Student: The target is the TrkA C-terminal domain-containing protein from Alkalibacterium, or possibly one domain of it: MLQKKIHQIPKVFEGEVIEFEVSVEPDSDLDGMMARYLRLPYGSKLVKVRRHNNEFIPHQDTVFWSGDELFFTADSGFVSEVKKQLDKLN

The starting nanobody is: EVQLVESGGGQVETGGSLRLSCQASGSNVSKYRMAWFRQRPGKEREFVATISPDGDSTTYGSSVKGRFTISRDNAKSTVYLQMNSLKPEDTAVYYCYADYGAYQSWGQGTQVTVSS

Every structure and binding change here is a computer's prediction about the interface, not a measurement.

Student: The first step mutates the binder from Y to K at position 97, numbering sequentially along the chain. What happens?

Tutor: Y97, in CDR3, rests against the target's V63 and W65. The mutant ranks far worse and has no reliable predicted placement on the target. Putting a charge against these nonpolar side chains is probably costly.

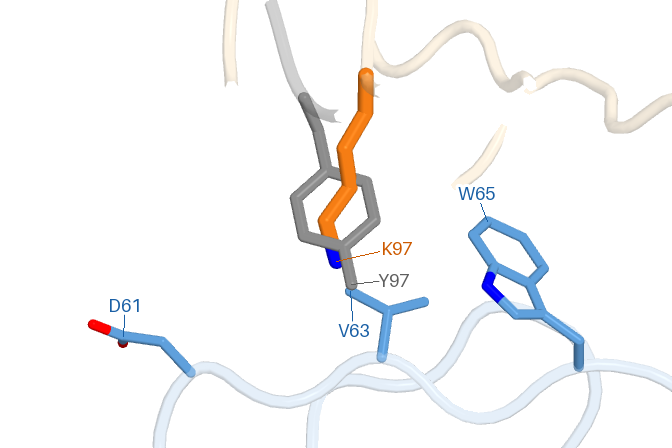
Y to K at position 97 near target D61, V63 and W65, with the old side chain gray, the new one orange and the target's residues blue. Dashes in these pictures mark polar contacts in a single prediction; the discussion ignores those that don't recur across predictions.

Student: What about T to V at position 59?

Tutor: This CDR2 threonine only grazes the target's D27. Computed binding goes down sharply, and the pose becomes uncertain. Valine has a similar shape without the hydroxyl, but so faint a contact doesn't explain the loss.

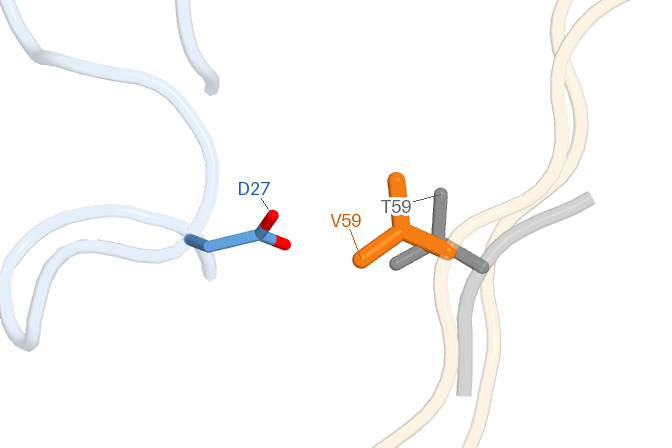
T to V at position 59, beside target D27.

Student: And A to L at position 35?

Tutor: A35, in CDR1, lies against the target's W65. The leucine variant is a much poorer predicted binder, with no dependable pose. There may be room for little more than a methyl group beside that ring.

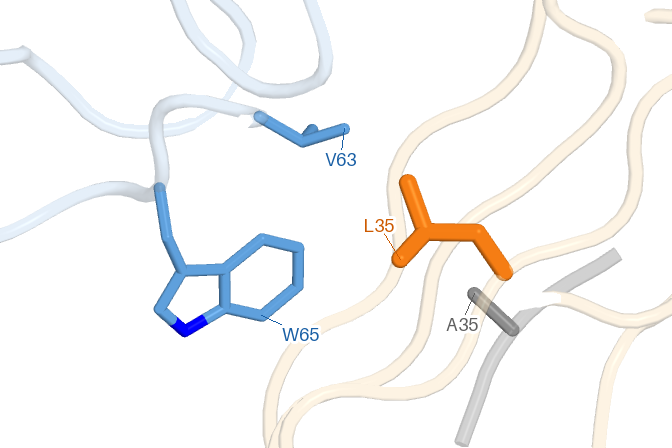
A to L at position 35, with target V63 and W65.

Student: Next come R to M at position 33 and A to L at position 102. How does the pair do?

Tutor: R33 in CDR1 touches the target's W65, and A102 in CDR3 touches its F56. Predicted affinity is far lower. No convincing complex emerges, and either mutation, or both, could be responsible.

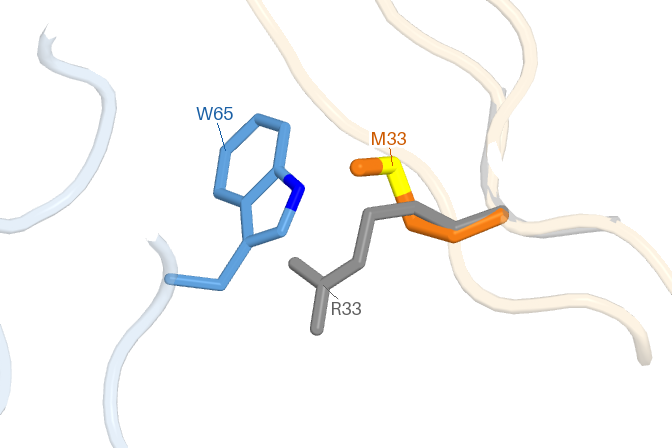
R to M at position 33 near target W65, with the variant laid onto the earlier design's pose.

Student: What does A to P at position 102 do?

Tutor: It replaces that same alanine against the target's F56. The design ranks better and becomes the baseline. Proline keeps the contact, and its ring may both suit the aromatic surface and steady the loop.

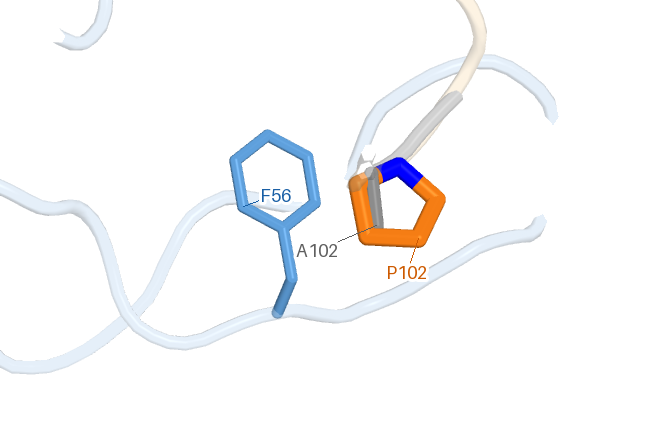
A to P at position 102, next to target F56.

Student: How about Q to I at position 104?

Tutor: In this baseline, CDR3's Q104 touches the target's T62 and hydrogen-bonds to it. Computed binding goes up, so the mutation is carried forward. Isoleucine nestles against target D61 and T62, and the binder's F37 gains a contact with target G32. Close packing seems more useful here than the hydrogen bond.

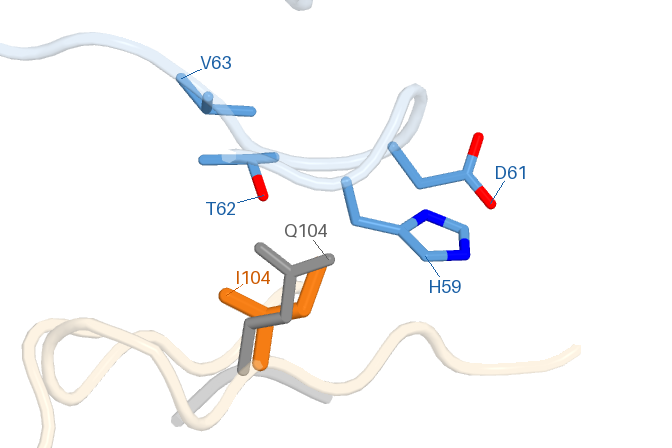
Q to I at position 104, with target H59, D61, T62 and V63.

Student: What happens with Y to M at position 97?

Tutor: The tyrosine lies against target V63 and W65, and now also hydrogen-bonds to the V63 backbone. Predicted affinity is about unchanged, and the baseline stays. Methionine retains only the V63 contact, while the binder's F37 loses target G32 and its R45 loses target Y37. A long nonpolar side chain may be an adequate substitute, though the contacts don't show why these losses cost so little.

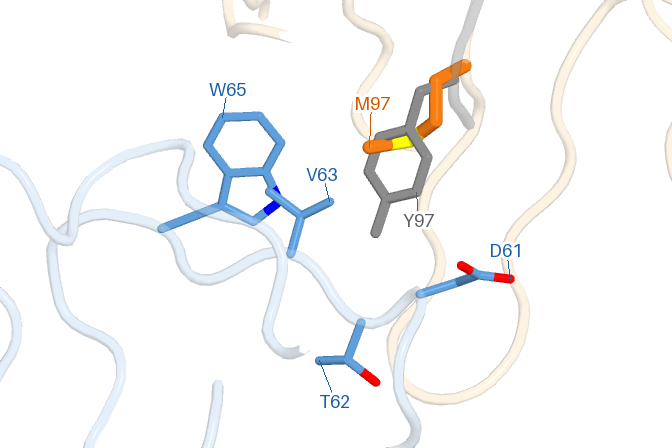
Y to M at position 97, with target D61, T62, V63 and W65.

Student: And D to A at position 99?

Tutor: D99, in CDR3, forms a salt bridge with the target's R51 and a hydrogen bond with its W65. This variant ranks far worse, and its position on the target is unresolved. Alanine can make neither interaction, which likely accounts for the drop.

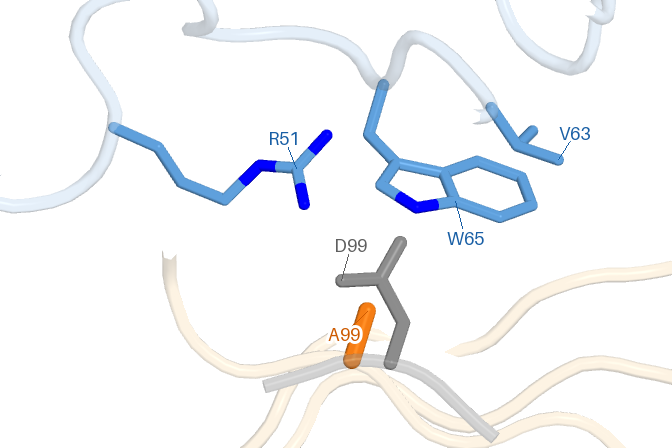
D to A at position 99, near target R51, V63 and W65.

Student: The next step combines N to S at position 28 with D to S at position 56. What comes of it?

Tutor: Neither N28 in CDR1 nor D56 in CDR2 touches the target consistently. The double mutant is a better predicted binder and becomes the baseline. The serines make no lasting contact either, so the interface offers no explanation, and neither can be credited alone.

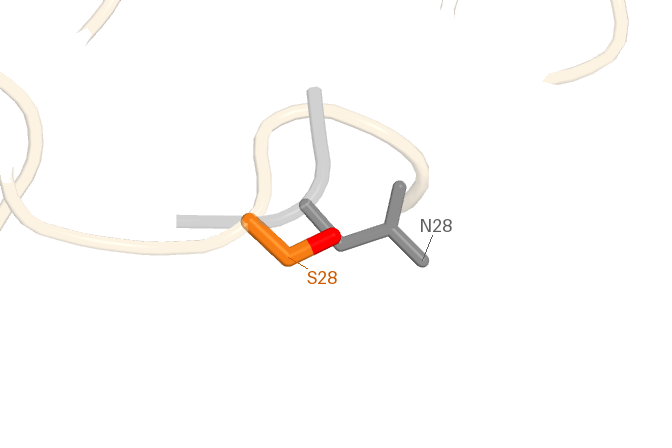
N to S at position 28, with no target residue close enough to draw.

Student: What about Y to N at position 97?

Tutor: Tyrosine still has its contacts with target V63 and W65 and its bond to the V63 backbone. Computed binding goes down steeply. Asparagine only brushes those residues, and the binder's I104 and W106 lose a contact and a hydrogen bond, respectively, with target D61. It is probably too short and polar to fill the space.

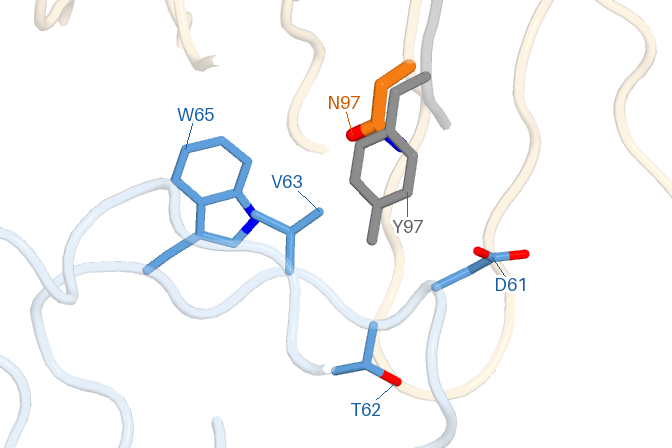
Y to N at position 97, with target D61, T62, V63 and W65.

Student: And P to E at position 102?

Tutor: The proline sits against the target's F56. With glutamate the design ranks about the same, so proline stays. Glutamate also touches F56, perhaps through its methylene groups, which suggests that a rigid ring isn't required here.

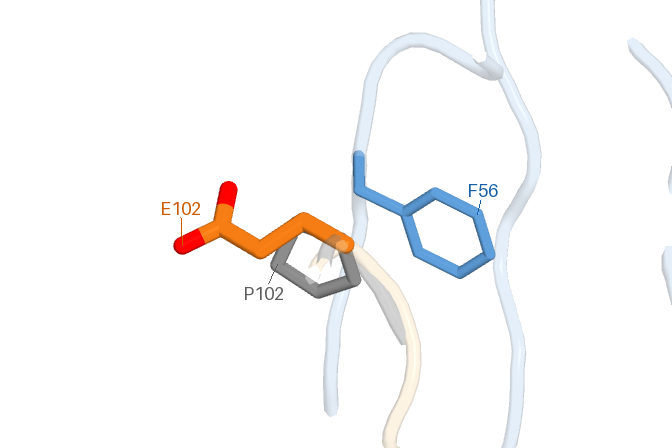
P to E at position 102, beside target F56.

Student: How do R to I at position 33 and D to M at position 99 fare together?

Tutor: R33 leans on the target's W65, while D99 bonds to its R51 and W65. The result is a far poorer predicted binder without a trustworthy pose. Losing the aspartate could be enough, as the alanine variant suggests, so this says little about position 33.

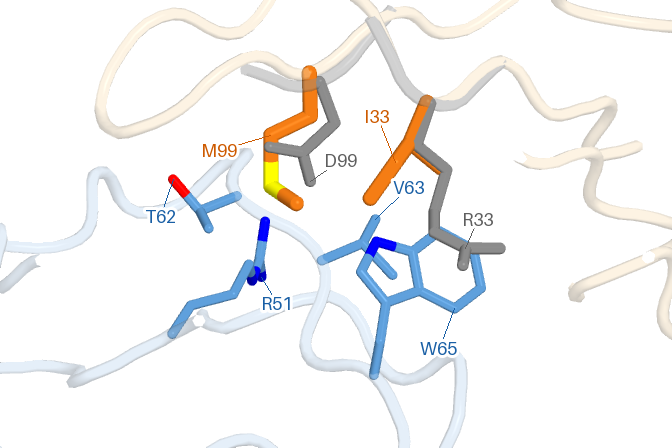
D to M at position 99 and R to I at position 33, near target R51, T62, V63 and W65, with the variant laid onto the earlier design's pose.

Student: What does I to Q at position 104 do?

Tutor: It restores the original residue where isoleucine contacts target D61 and T62. Predicted affinity is much lower. Glutamine instead touches the target's H59 and hydrogen-bonds to it. Comparisons in both directions thus favor isoleucine, probably for its fit against D61 and T62.

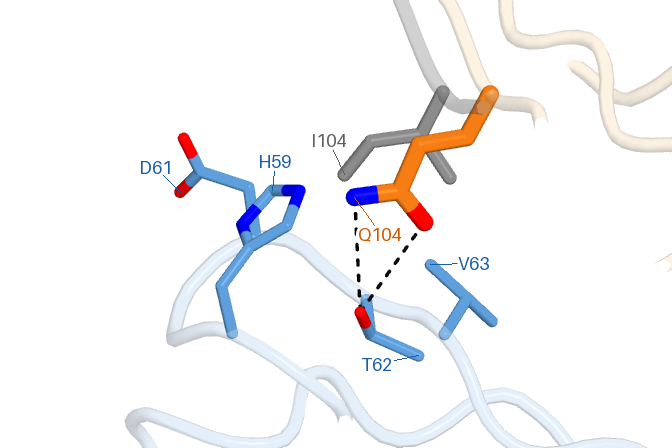
I to Q at position 104, with target H59, D61, T62 and V63.

Student: What about Y to R at position 100?

Tutor: This CDR3 tyrosine has no persistent contact with the target. Computed binding goes up, and R100 joins the baseline. Arginine has no persistent contact either. An effect on loop shape or overall charge is possible, but the contacts leave the gain unexplained.

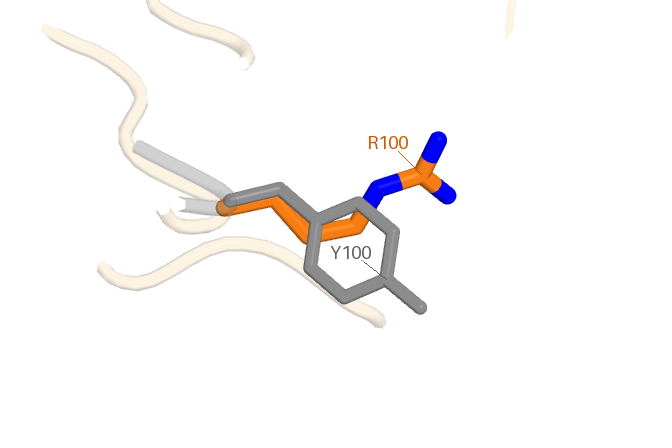
Y to R at position 100, with no target residue near enough to be shown.

Student: And A to D at position 35?

Tutor: Here the alanine's methyl group meets the target's W65. The mutant ranks far worse, with no clear docking arrangement. Aspartate adds charge as well as bulk, and taken with the leucine result, it suggests a tight space that needs a small residue.

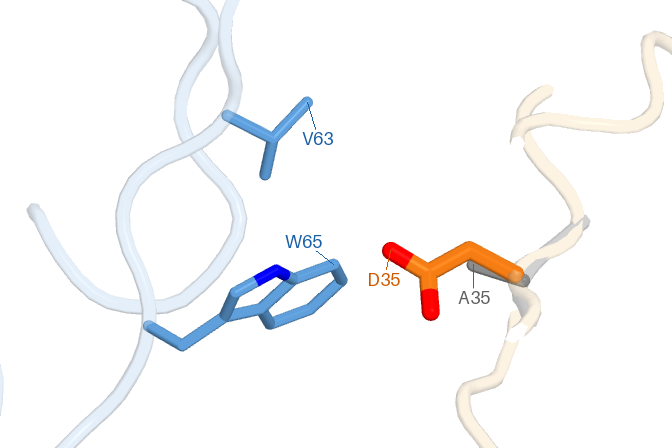
A to D at position 35, near target V63 and W65, with the variant laid onto the earlier design's pose.

Student: What happens with T to L at position 50 plus G to M at position 101?

Tutor: T50 in CDR2 touches the target's W65, and G101 in CDR3 skims its R51 and F56. Predicted affinity is far lower, and the complex is poorly defined. Both mutations add bulk, so crowding is plausible, but their effects can't be separated.

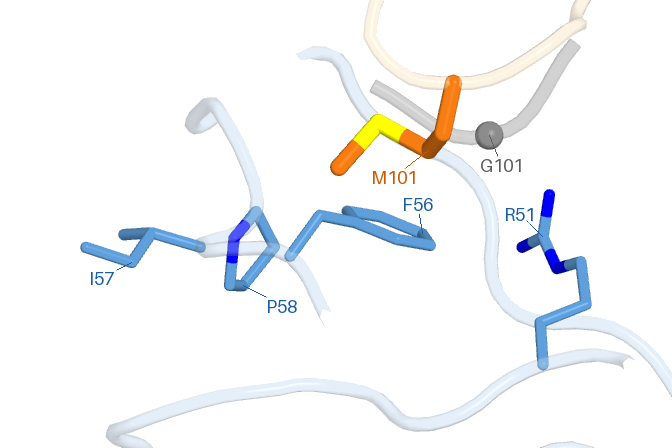
G to M at position 101, near target R51, F56, I57 and P58, with the variant laid onto the earlier design's pose.

Student: How about Y to T at position 97?

Tutor: The tyrosine spans target V63 and W65 and bonds to the V63 backbone. Threonine makes this a much poorer predicted binder. It has no stable target contact, likely because it is too short. The binder's I104 picks up target V63, but its F37, E44 and R45 lose their interactions with target G32, R39 and M34, respectively.

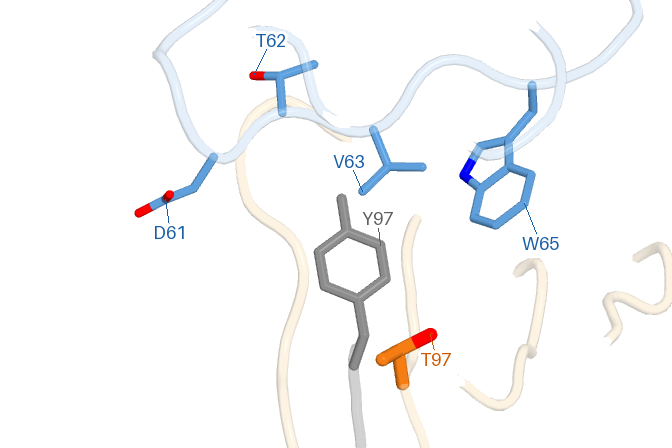
Y to T at position 97, with target D61, T62, V63 and W65.

Student: And D to G at position 99?

Tutor: The aspartate pairs with the target's R51 and hydrogen-bonds to its W65. Computed binding goes down a long way, and no pose can be trusted. Every replacement tried here removes the carboxylate, which points to that group as the feature that matters.

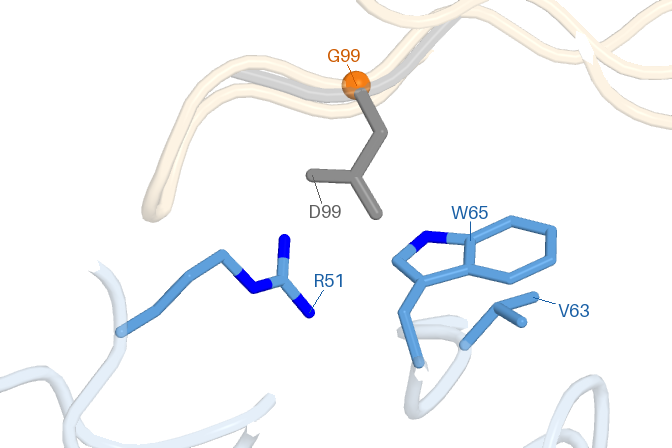
D to G at position 99, near target R51, V63 and W65.

Student: Which design is best overall?

Tutor: The one carrying S28, S56, R100, P102 and I104. It ranks far better than the start and has a confidently predicted interface. Its sequence is: EVQLVESGGGQVETGGSLRLSCQASGSSVSKYRMAWFRQRPGKEREFVATISPDGSSTTYGSSVKGRFTISRDNAKSTVYLQMNSLKPEDTAVYYCYADRGPYISWGQGTQVTVSS

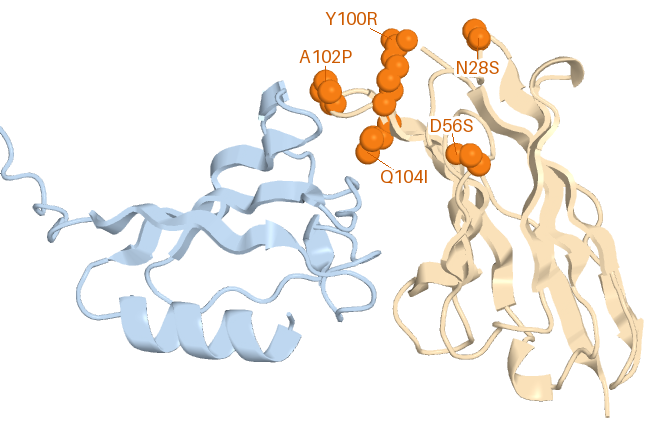
The whole final complex, with the target pale blue, the binder pale orange and the side chains that differ from the start as orange spheres.

Student: So what does this target want from a binder?

Tutor: The predictions favor a close fit around the target's W65 and V63. The binder's R33, A35, F37, F47, T50 and Y97 surround W65. Position 35 does best small, and position 97 with a large, uncharged, mostly nonpolar side chain, either tyrosine or methionine. Aspartate at 99 is favored for pairing with target R51 and bonding to W65.

Isoleucine at 104 suits target D61 and T62, while proline or glutamate at 102 serves against F56. The framework contributes too, though these residues are never mutated: the binder's E44 pairs with target R39, R45 meets M34 and Y37, and W106 lies against M34 and V63 while bonding to the D61 backbone.

The predictions argue against bulk or charge at 35, lysine or short polar residues at 97, losing the carboxylate at 99, glutamine at 104 and, for unclear reasons, valine at 59. Mutations at 33, 50 and 101 appear only in unfavorable pairs, so they call for caution. The two serines together and R100 are favored as well, although no direct contact explains why.